Design review of a minibinder against the exodeoxyribonuclease 7 small subunit

The site on the exodeoxyribonuclease 7 small subunit of Pelotomaculum thermopropionicum posed a problem of mixed chemistry: a binder had to cover a largely hydrophobic helical surface while accommodating the polar and charged groups along it. All structures and binding effects here were model predictions, and experiments might show otherwise.

Target sequence: MAEKEMNFEEALARLEAVVKELEDGRLPLQKALELFAEGIGLSRICNRYLEDAEQRIAILTADEKGGVVLRELGPSPAAREDTNDEL

Starting binder, 91 residues: SVDEIIEEFKKIEDKGERIYLMREYIKKLAKELIEEIEKLGLKSEEAKELKKNLREFIKNIDRNPKLLELLIKLFAIFKKILRKKRKELNQ

Folding the sequences together gives this model.
């Protein structure tokens, strides 16, 4: 049996569903523990996709006050640069 | 309420400060959740693994604002659930 890794949209949608299910209440404690643990895992999946995308797209996408000030594309033909401007 | 807390974060104009403060709040919630799990006396492998995951989570909290909002909801709602269960057991 092949299990496909969740894509970002699937993980985000499931995370939203987990939050709603917990908020509705009346879950047995064991079920609430399971859903919460799933929520943490989903957040990690979402975060990995976002970190990968940011590393490959070195174009400012945030406003200039809070964002990283660089221009770089990953190993694609455009450009590549890692900077130490990360927080 | 959780929604009110999130709206207060949205009022912060500086995106970098907003992200920093939301991450700090999530760290606080995570530490409180670990305490609540311990106070409940949960000894299952799921509870032990959850505390381990929370400790690891604190070390590398997401930076995306939409994820941070969902995480605040997730953690805050779960904390309320655990506190409610602890009060019921202390009955």

The binder's fourth helix supplied most of the interface, with its second and third helices also meeting target F36. Each candidate was built on the incumbent, the best design so far, and compared with it.

The first candidate combined L71D and K73R in the fourth helix, where leucine had rested against target S43 and lysine against target V19. The pair probably improved binding, by prediction, and was kept. Binder D71 hydrogen-bonded to the serine, R73 only grazed the valine, and binder N64 gained hydrogen bonds to target N47 and E54. A polar partner may have suited the serine's hydroxyl, although neither substitution was tested alone.

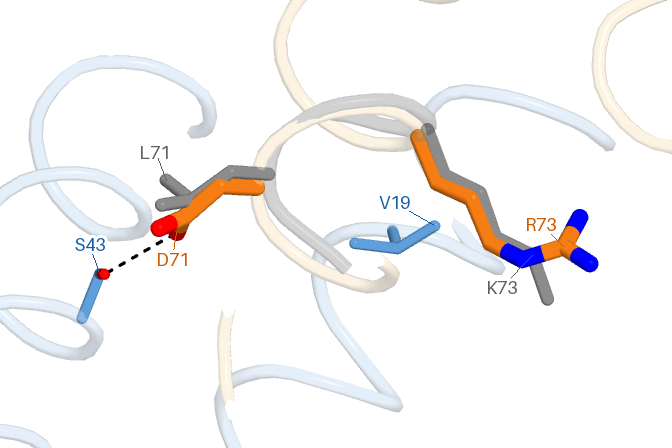
L71D and K73R near target V19 and S43, with the old binder overlaid on the new pose, old side chains gray, new ones orange and target residues blue. These views use one predicted model apiece and draw its polar contacts as dashes; the discussion ignores those that don't recur across predictions.

L50V and F78I changed a third-helix leucine touching target F36 and A37 and a fourth-helix phenylalanine touching target A32, L33 and F36. Introducing them was predicted to lower binding, and the incumbent stayed. Valine no longer reached target A37, nor isoleucine target L33, suggesting that these shorter, beta-branched side chains covered the patch less well.

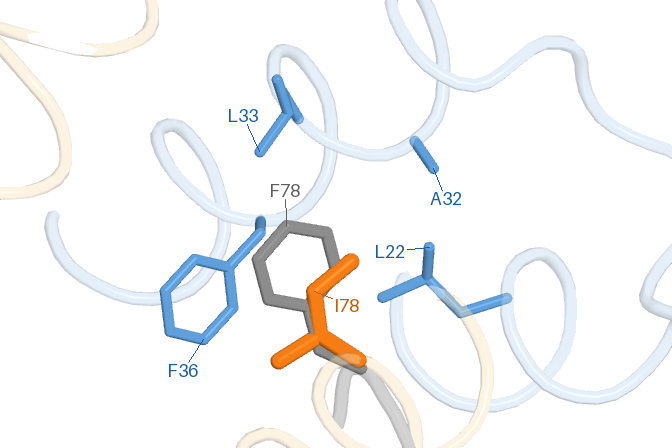
F78I beside target L22, A32, L33 and F36.

F78I was then paired with L74M, at a fourth-helix leucine lying against target V19, F36 and G39. The modelled complex appeared less stable than the incumbent, and both were dropped. Methionine traded target V19 for L15, while isoleucine again missed target L33, a plausible shared cause of the two setbacks.

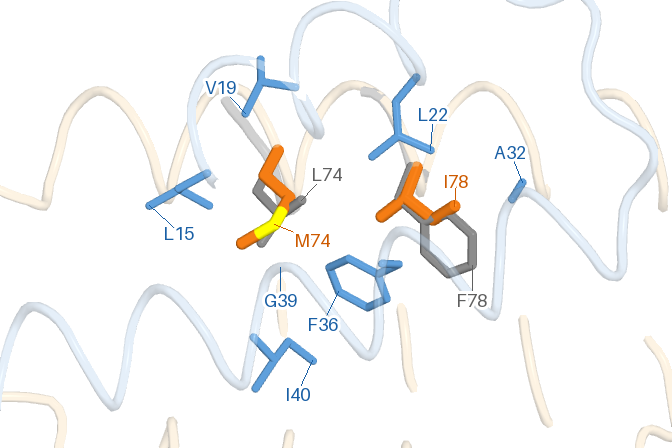
L74M and F78I among target L15, V19, A32, F36 and G39.

D62P replaced a loop aspartate that by then had no steady target contact, while F78M replaced the same phenylalanine. Together they probably strengthened binding in the model, giving a new incumbent. Proline settled against target N47, and methionine preserved the contacts with target A32, L33 and F36. Its flexible chain may have reached where isoleucine could not, while proline may have stiffened the loop.

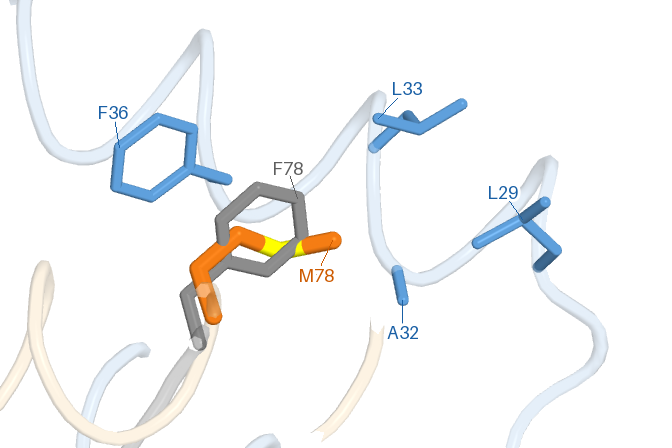
F78M beside target L29, A32, L33 and F36.

L33I altered a second-helix leucine touching target F36, and E46I a third-helix glutamate near the like-charged target E34. They were predicted to leave binding intact and were not adopted. Binder I33 kept its contact and I46 met target L33 and E34, but binder M78 lost target L33. Such losses may have offset any relief of repulsion.

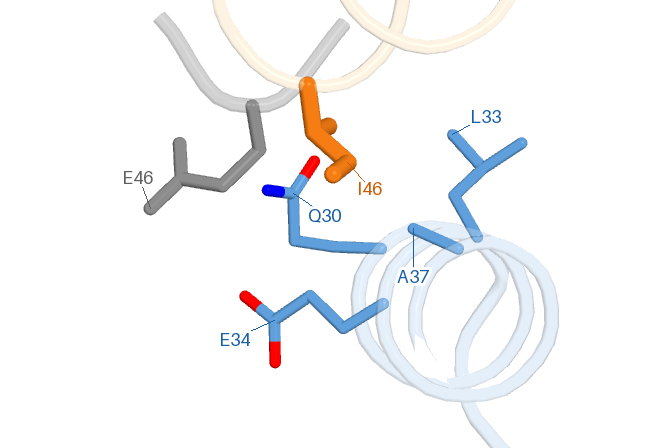
E46I near target Q30, L33, E34 and A37.

L33I returned with I77A, at a fourth-helix isoleucine contacting target L22 and E23. Carrying both, the computed complex appeared slightly more stable and became the incumbent. Both positions kept their partners, and binder R73 gained a salt bridge to target E23, perhaps because alanine left it room.

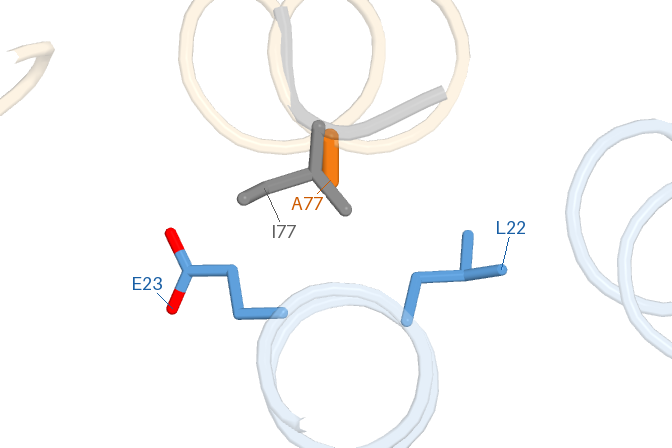
I77A near target L22 and E23, with the old binder overlaid on the new pose.

L67Q accompanied L74M, changing a fourth-helix leucine that lay along target S43, C46, N47 and L50. The pair probably impaired binding, as modelled, and was set aside. Glutamine hydrogen-bonded to target S43 but gave up the other contacts, whereas methionine added target L15. Lost nonpolar packing at binder position 67 was a reasonable, though unisolated, explanation.

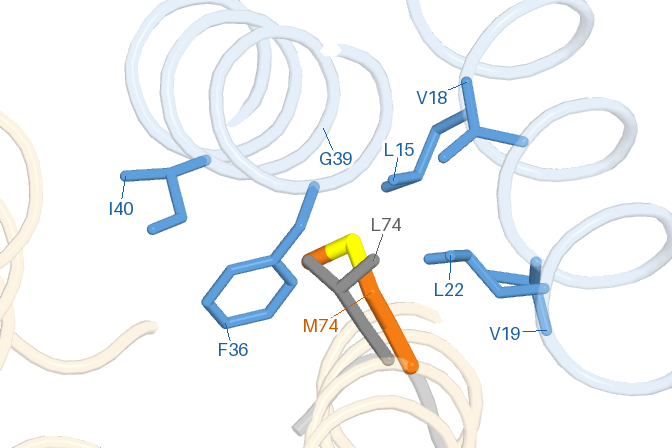
L74M among target L15, V19, F36 and G39.

L74A and F75A trimmed fourth-helix neighbours that together covered target V19, F36, G39 and I40. Predicted binding remained about the same, so the incumbent stood. Each alanine retained only target F36. The binder's first helix gained contacts with target L87, but whether these compensated was unclear.

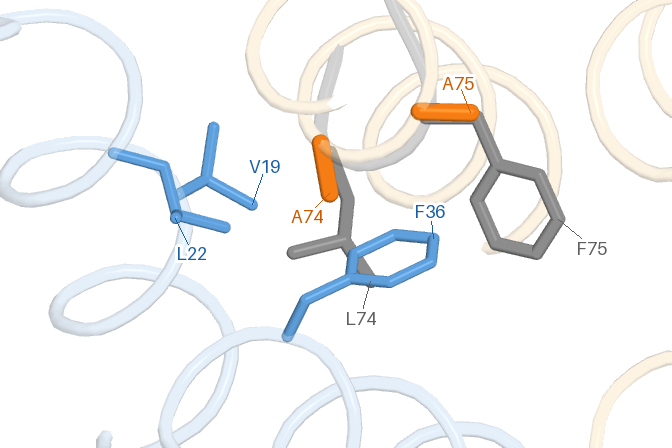
L74A and F75A near target V19, L22 and F36, with the old binder overlaid on the new pose.

P62L and D71N revisited the proline against target N47 and the aspartate bonded to target S43. The modelled complex appeared as stable as the incumbent, which was retained. Leucine touched both target residues, and asparagine kept the hydrogen bond, suggesting that binder position 71 did not need a charge.

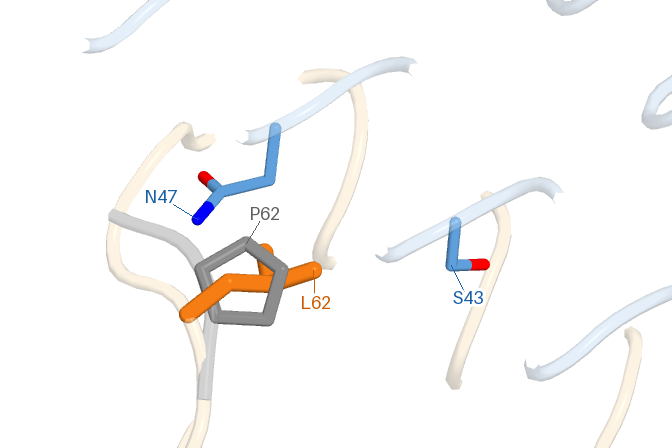
P62L beside target S43 and N47.

V2I changed a first-helix valine that grazed target E23, and L74K the leucine over target V19, F36 and G39. They probably made no difference to computed binding and were not kept. Binder I2 stayed marginal, while lysine lay against target L15, F36 and G39, its methylene chain presumably standing in for leucine.

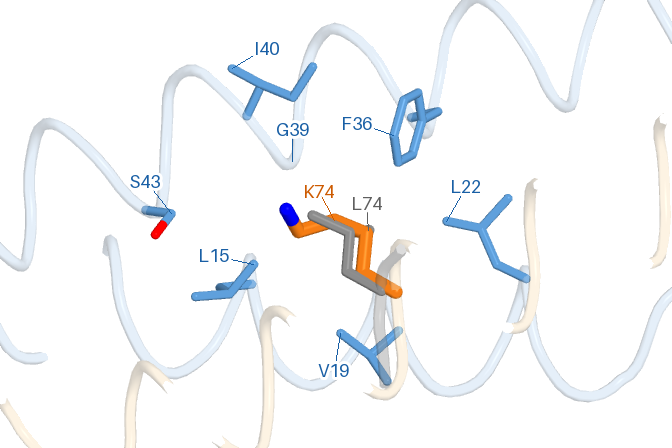
L74K among target L15, V19, F36 and G39.

G16R and Y20S altered second-helix positions without lasting target contact. Introducing them was expected to leave binding intact, and the incumbent remained. Arginine merely brushed target L87 and serine found no partner, consistent with both lying outside the main interface.

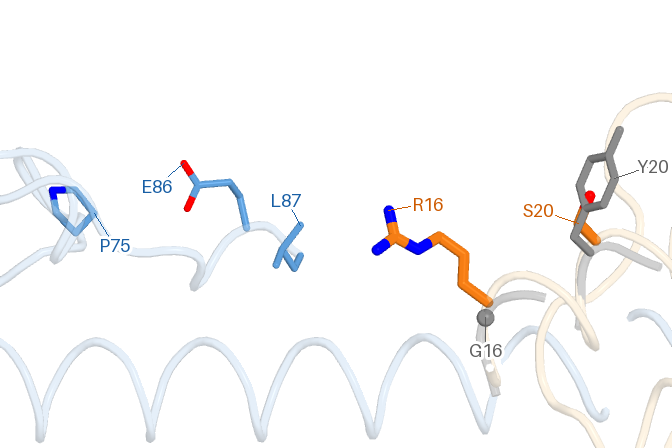
G16R and Y20S with target P75, E86 and L87.

N64H changed a loop asparagine touching target L50, and L67I the leucine along target S43, C46, N47 and L50. The predicted complex appeared as stable as the incumbent and did not replace it. Histidine added target T83 and a hydrogen bond to target E54, while isoleucine kept all but target N47. Preserved nonpolar cover may have explained the tolerance.

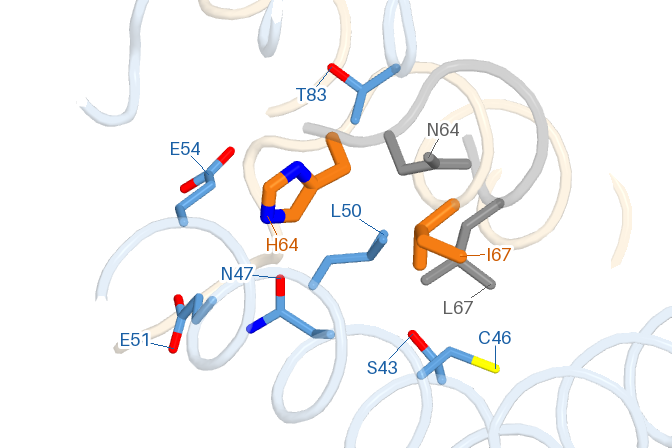
N64H and L67I near target S43, C46, N47, L50 and E54.

L50Y replaced the leucine on target F36 and A37, and N60R a loop asparagine at the fringe of target N47 and E51. They probably left modelled binding unchanged, and neither was carried forward. Tyrosine hydrogen-bonded to target Q30 and exchanged target F36 for L33, while arginine formed a salt bridge with target E51. The new polar bonds may only have repaid the cost of shedding water.

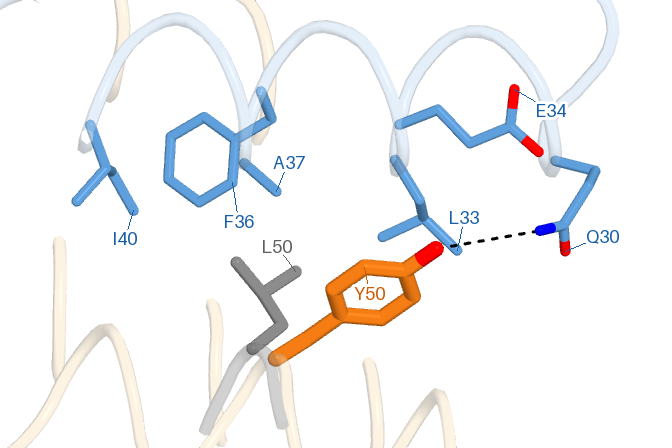
L50Y beside target Q30, L33, F36 and A37.

P62T and L74W changed the proline on target N47 and the leucine on target V19, F36 and G39. Introducing them was predicted to lower binding, so the incumbent held. Threonine hydrogen-bonded to target N47, and tryptophan spread onto target L15, L22 and I40, but binder L70 and R73 lost target L15 and V19, respectively. The bulky ring may have displaced its neighbours, though threonine's share was unknown.

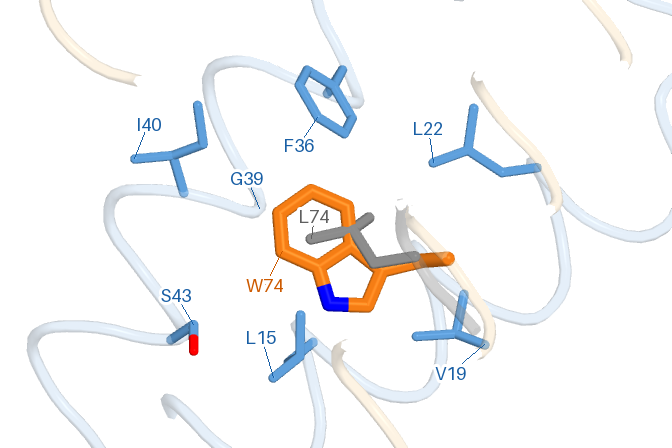
L74W among target L15, V19, L22, F36 and I40.

I19W altered a second-helix residue with no steady partner, and L42Y a loop leucine skimming target L29 and L33. The computed complex appeared less stable, with some doubt, and the pair was dropped. Tyrosine engaged both target leucines and tryptophan grazed target T83 and L87, while binder L50 lost target A37. The contacts gave no clear explanation.

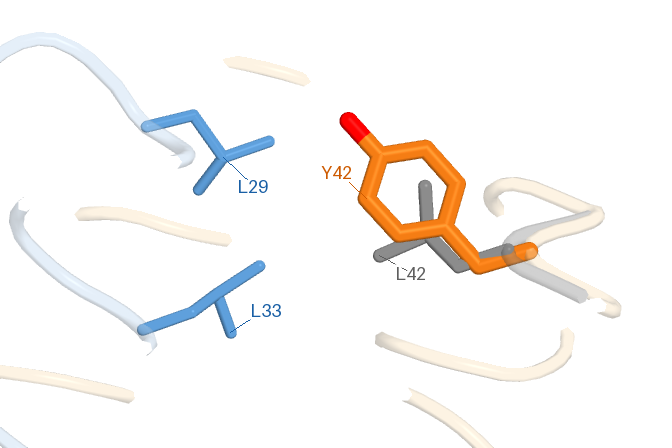
L42Y near target L29 and L33, with the old binder overlaid on the new pose.

The best design overall carried L33I, D62P, L71D, K73R, I77A and F78M. It was predicted to bind far better than the start, with a confidently modelled interface.

Final sequence: SVDEIIEEFKKIEDKGERIYLMREYIKKLAKEIIEEIEKLGLKSEEAKELKKNLREFIKNIPRNPKLLELDIRLFAAMKKILRKKRKELNQ

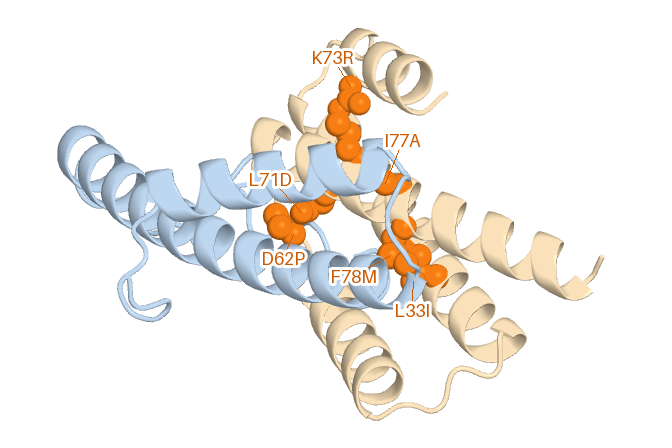
The whole final complex, with the target pale blue, the binder pale orange and side chains that differ from the start as orange spheres.

The predictions favored a hydrophobic cluster around target F36, built from binder I33, L50, L54, L74, F75 and M78. At binder position 78 they preferred a side chain able to reach target L33, and at 67 a nonpolar one covering target C46 and L50. Around that core they favored a hydrogen-bonding residue at binder position 71 for target S43, proline or leucine at 62 against target N47, and, more tentatively, R73 with a small residue at 77 near target E23.

Binder position 74 tolerated alanine and lysine, whereas candidates with methionine or tryptophan there were predicted to bind less well, as were those with I78 or Q67. These were the choices to avoid, with the caution that every substitution came paired with another. Extra peripheral contacts did not reliably raise predicted binding.